# A minibinder at the surface of a DUF3388 protein

The starting design was an 89-residue minibinder set against the DUF3388 domain-containing protein of Desulfuribacillus stibiiarsenatis.

Target sequence: MESEYDKLVNHMSKIIRDYEFCCIGISGNTGLGKSTAVKQVACNLNKAILECHELEPEAWGCLNDTFAAANKTNQLLLFDGIIVSFHLHRKFYQDLFLRYLHATTIVIEHPDIFLEQNNLSGDVFDIIFEIRTNSNHHVTYPFLY

Starting binder: MTVLAEAESDDLRIRMVRTRTGVLLDVVVLLADGSTQSYVAPVPNKDGGRRPKGAAPDIDVEAAFEADVAQAAEYAEEIAEERGVPLRS

A model of the two together, with the target as the first chain:
């Protein structure tokens, strides 16, 4: 019998495996296993994971290099949507970031806040996973719709 | 690597290139003090920038390049403002 956690991990793994690049949202309350699930996906796919929720302010001047390096090394990016949005204060940086969302494999936590803070529609994401409880998951396909 | 389109002005050197992983926009902004600022930006697919693994990019080169040149000129102004140096004229 496959648990709901295993279903989420397997589903996300399939999306990442089947597409050249994808932009994934994952939402749910703190402590419900969002980061753990993404790390398990990276492990299952033999991908290195780069967690970007702790970038230093000066590192944002190197955003272009970070994405290019991630593509070269077959990495999965994990961004905190709240922290990223705080740093996208210029249109150039926001627009460049958005172009890379569809040219890398990336998971964004707090996708609702990310969309709101950047005045974006949900079709930026290829898929959004929502963890409502430890045993329940809700999946939305805003782009594939 | 193949150059699909290119343009040059006093303050901007821009080209669209096909690489192994996709189509990229390669931009060099030229400033009045002789310095430059470069960046690379992916060019999205015609249908929103997404494709199955192994599928070829579907890009309307002429339309995408025209739009990207116009937008690169806007970003060049932002870059010049941030650095406090006018664009080359």
């Amino acid at each position: 019998m496959e648990s709901e956690y295993d279903k989420l991990v397997n589903h996300m793994s399939k999306i990442i495996r089947d597409y050249e690049f994808c932009c994934i949202g994952i939402s749910g309350n703190t402590g419900l296993g969002k980061s753990t699930a993404v790390k398990q996906v990276a492990c299952n796919l033999n991908k290195a994971i780069l967690e970007c929720h702790e970038l230093e302010p000066e590192a944002w001047g190197c955003l272009n290099d970070t994405f290019a390096a991630a593509n070269k090394t077959n990495q999965l990016l994990l961004f905190d949507g709240i922290i990223v949005s705080f740093h996208l204060h210029r249109k150039f940086y926001q627009d460049l970031f958005l172009r890379y969302l569809h040219a890398t494999t990336i998971v964004i936590e707090h996708p609702d806040i990310f969309l709101e803070q950047n005045n974006l529609s949900g079709d930026v994401f290829d898929i959004i996973f929502e963890i409502r409880t430890n045993s329940n998951h809700h999946v939305t396909y805003p782009f594939l719709y | 690597m193949t150059v699909l389109a290119e343009a040059e002005s006093d303050d901007l050197r821009i080209r669209m290139v096909r690489t192994r992983t996709g189509v990229l926009l390669d931009v060099v902004v030229l400033l009045a003090d002789g310095s430059t600022q470069s960046y690379v930006a992916p060019v999205p697919n015609k249908d929103g920038g997404r494709r199955p693994k192994g599928a070829a990019p579907d890009i309307d080169v002429e339309a995408a390049f025209e739009a990207d040149v116009a937008q690169a000129a806007e970003y060049a102004e932002e870059i010049a403002e941030e650095r406090g140096v006018p664009l080359r004229s």

The binder's fourth strand lay along target F92, R99 and Y100, and its first helix faced target R90, F92, D95 and R99. A binder loop, from R50 to G54, reached target E20, H102 and D126. All structures and changes in binding described here came from computation, not measurement.

Each mutant was made from, and compared with, the best design up to that point, called the working design. Residues belong to the binder unless marked as the target's.

## 1. Y39→F

Y39→F brought a decline in predicted affinity. Both rings rested against target F92 from the fourth strand. Elsewhere, Q71 gained a hydrogen bond to target D95 and R50 lost its bond to target H102, but the local contacts did not explain why the hydroxyl mattered.

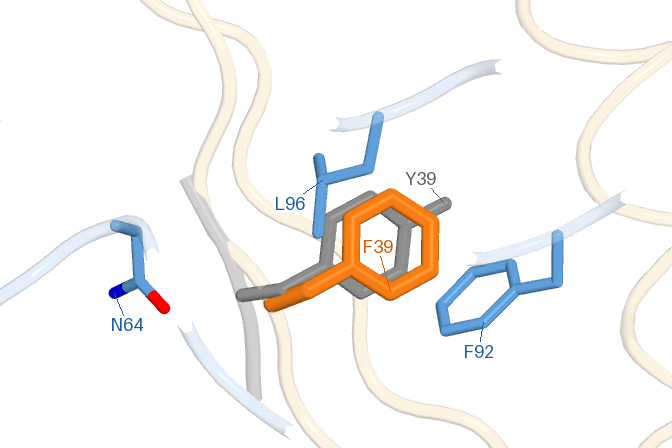
Y39→F near target N64, F92 and L96, with the old side chain gray, the new one orange and target residues blue. Only one of the repeated predictions is pictured each time, with dashes for its possible hydrogen bonds; only those that persist from model to model count as bonds in the text.

## 2. P44→N and E82→R

With P44→N and E82→R, the binder was expected to hold far more loosely. Loop residue P44 had grazed target R99, while helical E82 had met target R90 and hydrogen-bonded to target Y93. The mutant could not be placed reliably. Repulsion between arginines was a plausible cause, although the mutations were not separated.

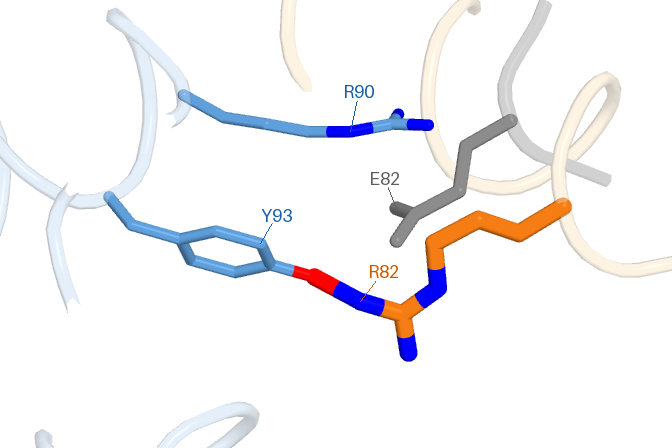
E82→R beside target R90 and Y93.

## 3. E78→A

Introducing E78→A loosened the modelled grip. The helical glutamate had formed a salt bridge with target R90 and a hydrogen bond to the backbone of target F92. Alanine made no lasting contact, and Y75 lost its bond to target D95. A methyl group apparently could not replace these polar links.

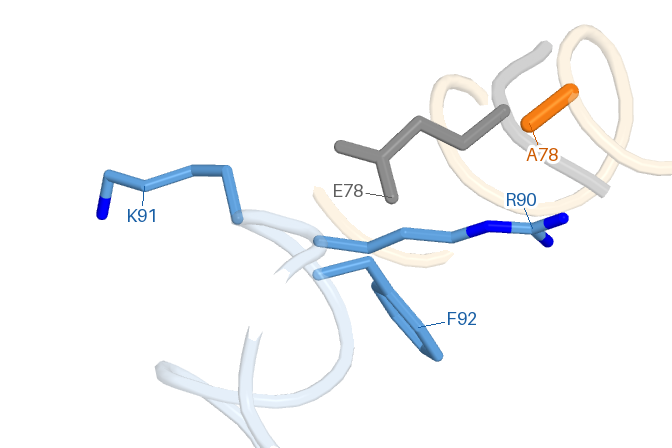
E78→A beside target R90, K91 and F92.

## 4. K53→L and Y75→E

For K53→L with Y75→E, the prediction was a large loss of affinity. K53 had hydrogen-bonded to the backbone of target R17, and Y75 had lain against target F92 and D95. No dependable pose emerged. Either losing the loop's amine or placing an acid beside target D95 could have been responsible.

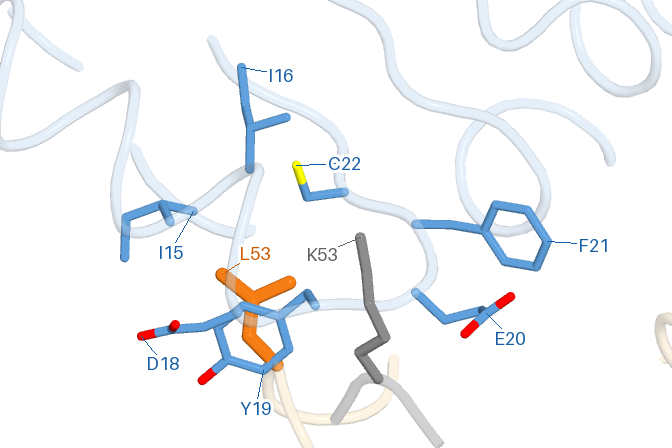
K53→L laid onto the earlier pose, near target D18, Y19 and E20.

## 5. E78→R

E78→R caused a steep decline in computed affinity, and the binder's position became uncertain. A positive charge now replaced the salt-bridge partner of target R90. Together with the milder alanine result, this suggested that reversing the charge cost more than removing it.

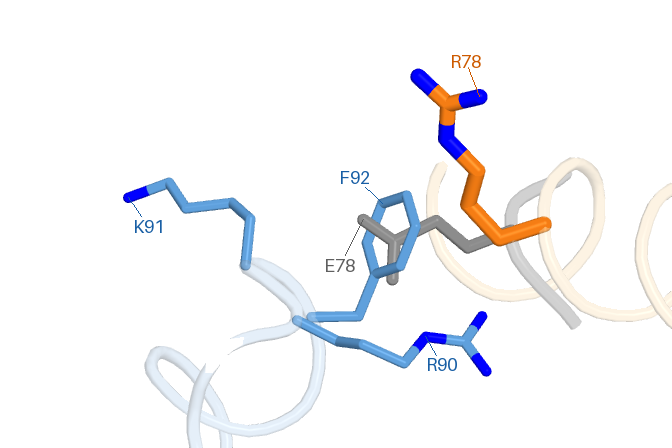
E78→R with target R90, K91 and F92.

## 6. T19→E and E82→W

The mutant bearing T19→E and E82→W was predicted to bind more tightly, and it became the working design. Position 19, in the second strand, had no persistent target contact before or after. W82 gave up the hydrogen bond to target Y93 but lay against target F92 as well as R90. An indole suits both aromatic and guanidinium surfaces, making it a plausible contributor, though neither mutation was tested alone.

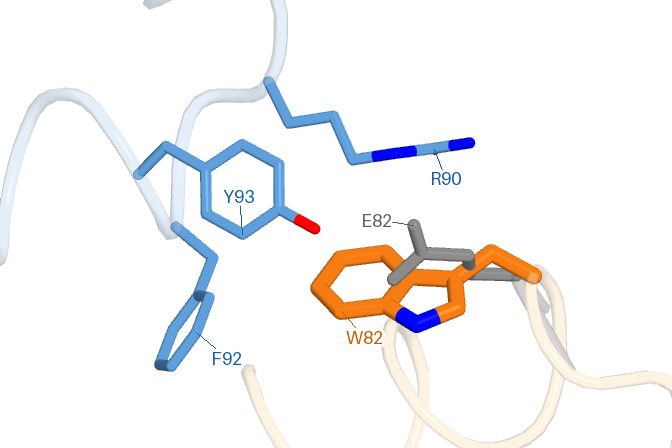
E82→W among target R90, F92 and Y93.

## 7. G49→V

Grafting G49→V onto the working design left its predicted grip about the same, and the mutation was not kept. Neither residue engaged the target steadily from this loop position. Nearby, R50 gained contacts with target C22 and L101, while K53 lost its bond to target R17.

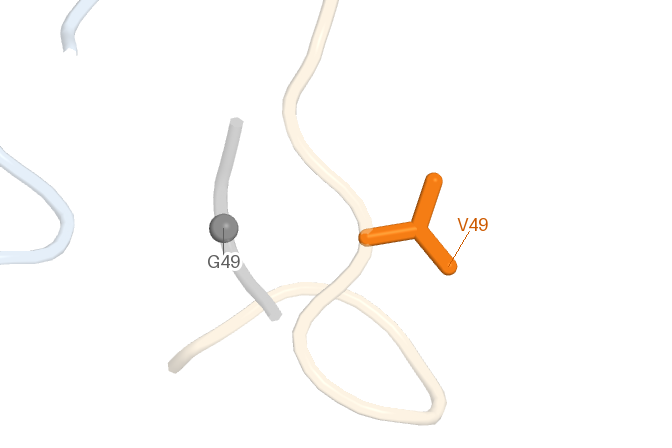
G49→V, with the old binder laid onto the new pose and no target residue near enough to draw.

## 8. Y39→F and D68→S

The predicted outcome of Y39→F with D68→S was a loss of affinity. F39 still met target F92, but helical S68 only brushed target R99, with which aspartate had formed a salt bridge. Because Y39→F had already been unfavorable alone, the loss could not be assigned simply to the missing bridge.

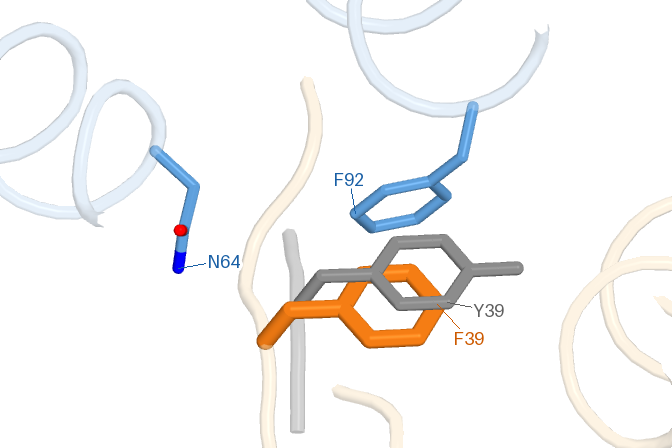
Y39→F near target N64 and F92.

## 9. D68→L

With D68→L, computed affinity fell far below that of the working design, and no trustworthy pose was found. Leucine could not pair with the charge of target R99. Serine could not either, but a small polar group may have been easier to accommodate than a hydrophobic one.

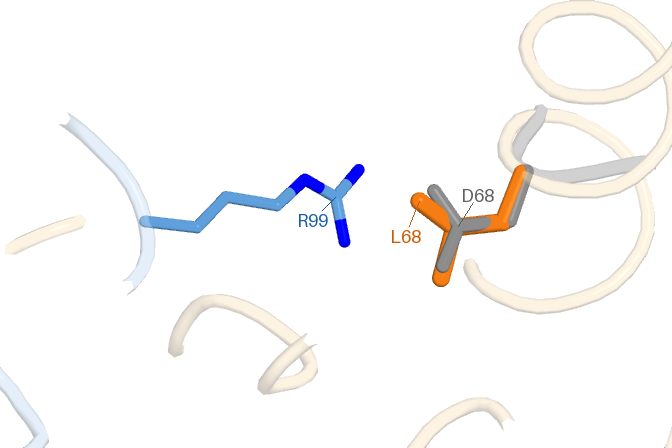
D68→L laid onto the earlier pose, beside target R99.

## 10. A41→W

The A41→W mutant was expected to bind on a par with the working design and was set aside. Alanine had skimmed the target from the fourth strand, whereas tryptophan pressed against target F92, D95, L96 and R99. T21 also gained a hydrogen bond to target N71. The added contacts brought no evident advantage.

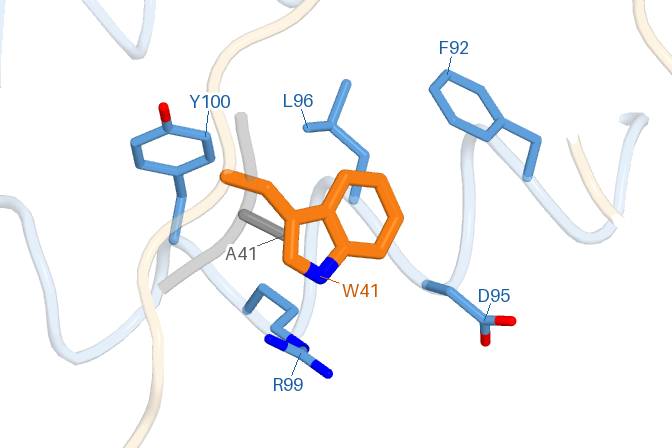
A41→W among target F92, D95, L96, R99 and Y100.

## 11. K53→R

Introducing K53→R left the modelled grip essentially unchanged, so lysine stayed. Arginine kept the bond to the backbone of target R17 and added others to target I16 and Y19. It also came near the positive charge of target K47, which may have offset them.

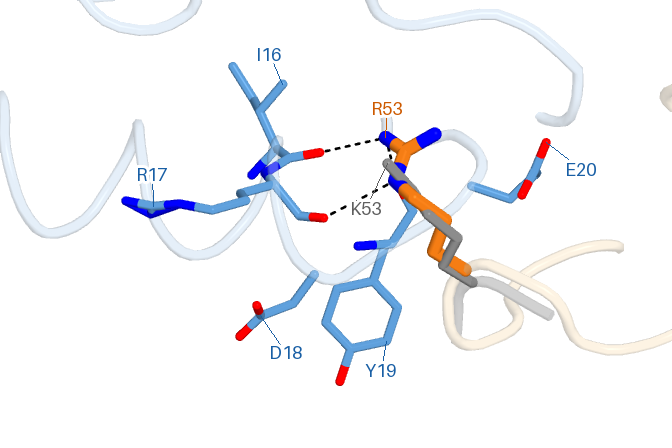
K53→R alongside target I16 through E20.

## 12. Y75→W

For Y75→W, the prediction was a gain of affinity, and the mutation was carried forward. Tryptophan preserved the helix's contact with target F92 and its hydrogen bond to target D95, and it also reached target R99. E78 gained bonds to the backbone of target K91 and F92. The larger ring probably helped by covering more surface while still offering a hydrogen-bond donor.

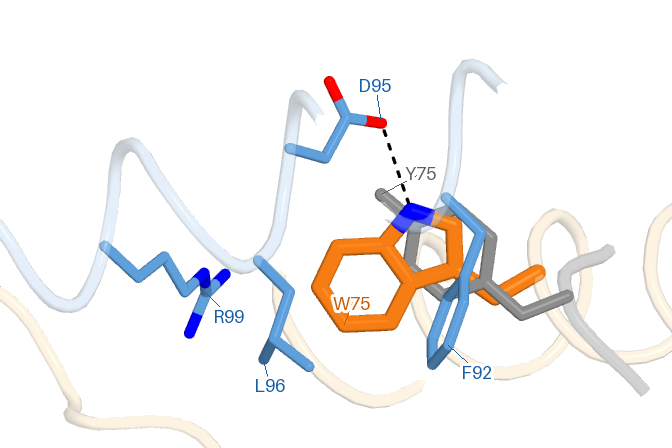
Y75→W among target F92, D95, L96 and R99.

## 13. Q71→L

Q71→L produced no real departure in predicted affinity and was not retained. Both side chains made only glancing contact with target D95 and R99 from the helix. Elsewhere, R20 and T21 gained hydrogen bonds to target K72 and N71, respectively, while E78 lost its packing against target K91.

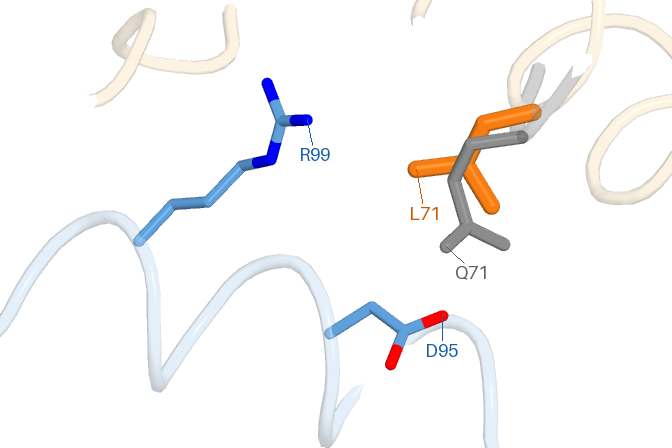
Q71→L near target D95 and R99.

## 14. A63→P

With A63→P, the binder was expected to hold more tightly, and the proline joined the working design. Neither residue made steady target contact from this helical position. R20 bonded to the backbone of target K72 and T21 to target N71, but the same links had appeared with Q71→L without benefit. Proline may have steadied the local backbone; the contacts alone did not explain the gain.

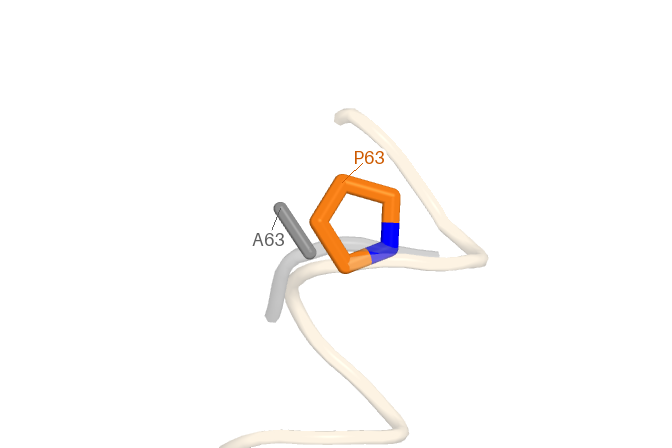
A63→P, with no target residue close enough to be shown.

## 15. P42→V

Grafting P42→V onto the working design left the computed grip similar but altered the pose, and it was not adopted. Proline had nestled against target R99, Y100 and A103. Valine instead met target Y141 and L144 and formed a main-chain hydrogen bond with target I128. The tie therefore said little about valine's fit at the original site.

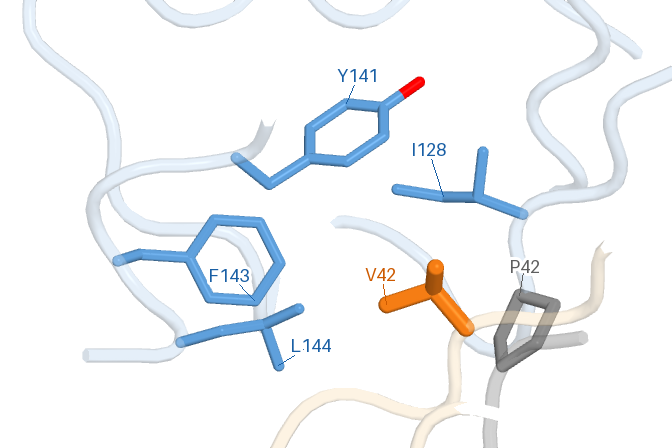
P42→V, with the old binder laid onto the new pose, near target I128, Y141, F143 and L144.

## 16. A41→M

The predicted result of A41→M was a loss of affinity. Methionine leaned on target L96 and R99, which alanine had scarcely reached, while R20 and T21 lost their bonds to target K72 and N71. Bulk alone seemed an unlikely cause, since the larger tryptophan had been tolerated in an earlier working design.

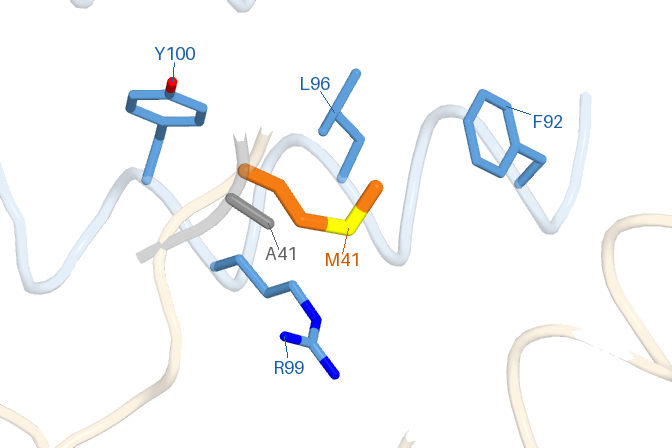
A41→M among target F92, L96, R99 and Y100.

## 17. R50→K and R51→E

Together, R50→K and R51→E lowered the modelled affinity. K50 kept the salt bridge with target D126 but lost target H102 and F143. E51 kept the main-chain bond to target E20 but no longer packed against it, and the R20 and T21 links also vanished. The missing guanidinium at position 50, the acid near target E20, or both could have mattered.

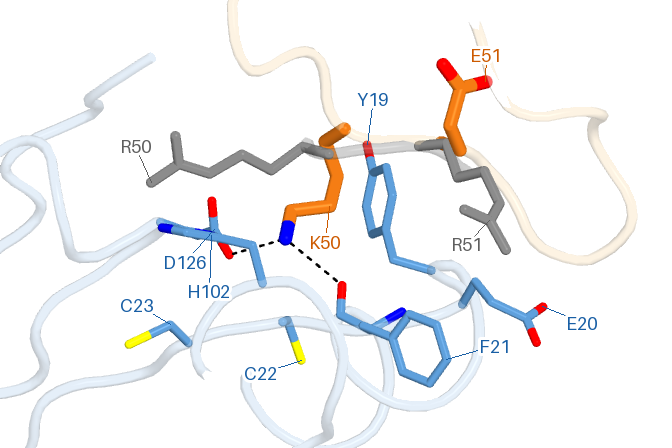
R50→K and R51→E near target E20, H102 and D126.

## 18. P42→E

The P42→E mutant was predicted to bind far more loosely. Glutamate retained the backbone bond to target R99 and contact with target A103, but it lost target Y100, and R20 and T21 again let go. A flexible, charged side chain presumably suited this partly nonpolar patch less well than proline's compact ring.

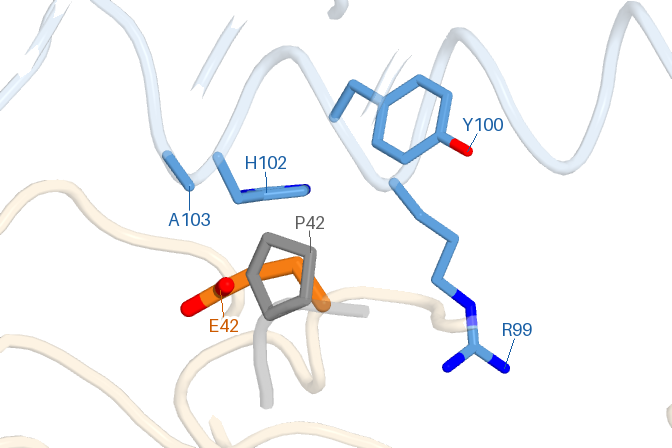
P42→E beside target R99, Y100, H102 and A103.

## 19. T21→S and G54→S

Introducing T21→S and G54→S weakened the predicted grip. S21 lost target N71 and only skirted target F21, while S54 lacked glycine's backbone bond to target E20. Threonine's methyl group or glycine's conformational freedom may have supported these loops, but the effects could not be told apart.

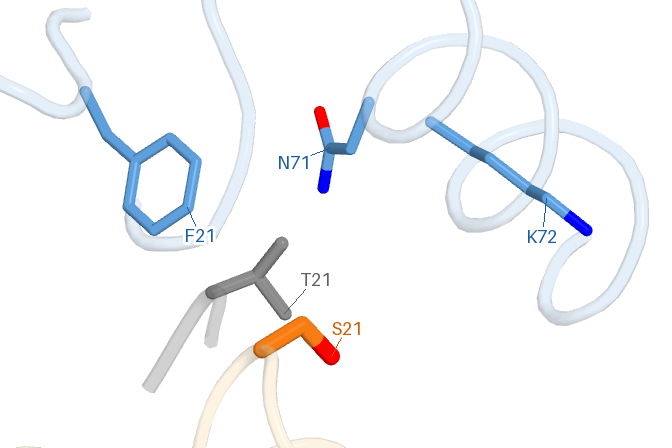
T21→S near target F21, N71 and K72.

## The final design and what the target favored

The best design overall was mutant 14, which carried T19→E, A63→P, Y75→W and E82→W. It was predicted to bind far better than the starting design, with a confidently modelled interface.

Final binder: MTVLAEAESDDLRIRMVRERTGVLLDVVVLLADGSTQSYVAPVPNKDGGRRPKGAAPDIDVEPAFEADVAQAAEWAEEIAEWRGVPLRS

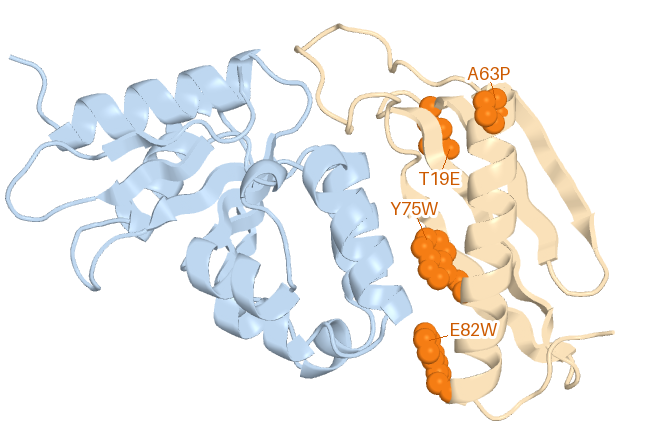
The final complex, with the target pale blue, the binder pale orange and side chains that differ from the start as orange spheres.

The predictions favored a helix presenting broad aromatic rings around target F92: tryptophan at 75 and, with the caveat that it arrived alongside E19, at 82. They also favored acids at 68, opposite target R99, and at 78, which began paired with target R90 and ended bonded to the backbone of target K91 and F92. Proline at 63 helped without a steady contact of its own.

On the strand, the models preferred tyrosine to phenylalanine at 39, and proline at 42 maintained the packing against target Y100. Alanine sufficed at 41. In the loops, they favored keeping R50 with R51 and T21 with G54, each tested only as a pair, while either lysine or arginine served at 53.

The changes the predictions most clearly disfavored were arginine at 78, leucine at 68 and glutamate at 42, along with the pairs P44→N with E82→R and K53→L with Y75→E. Extra contacts alone, as positions 41 and 53 showed, did not ensure tighter predicted binding.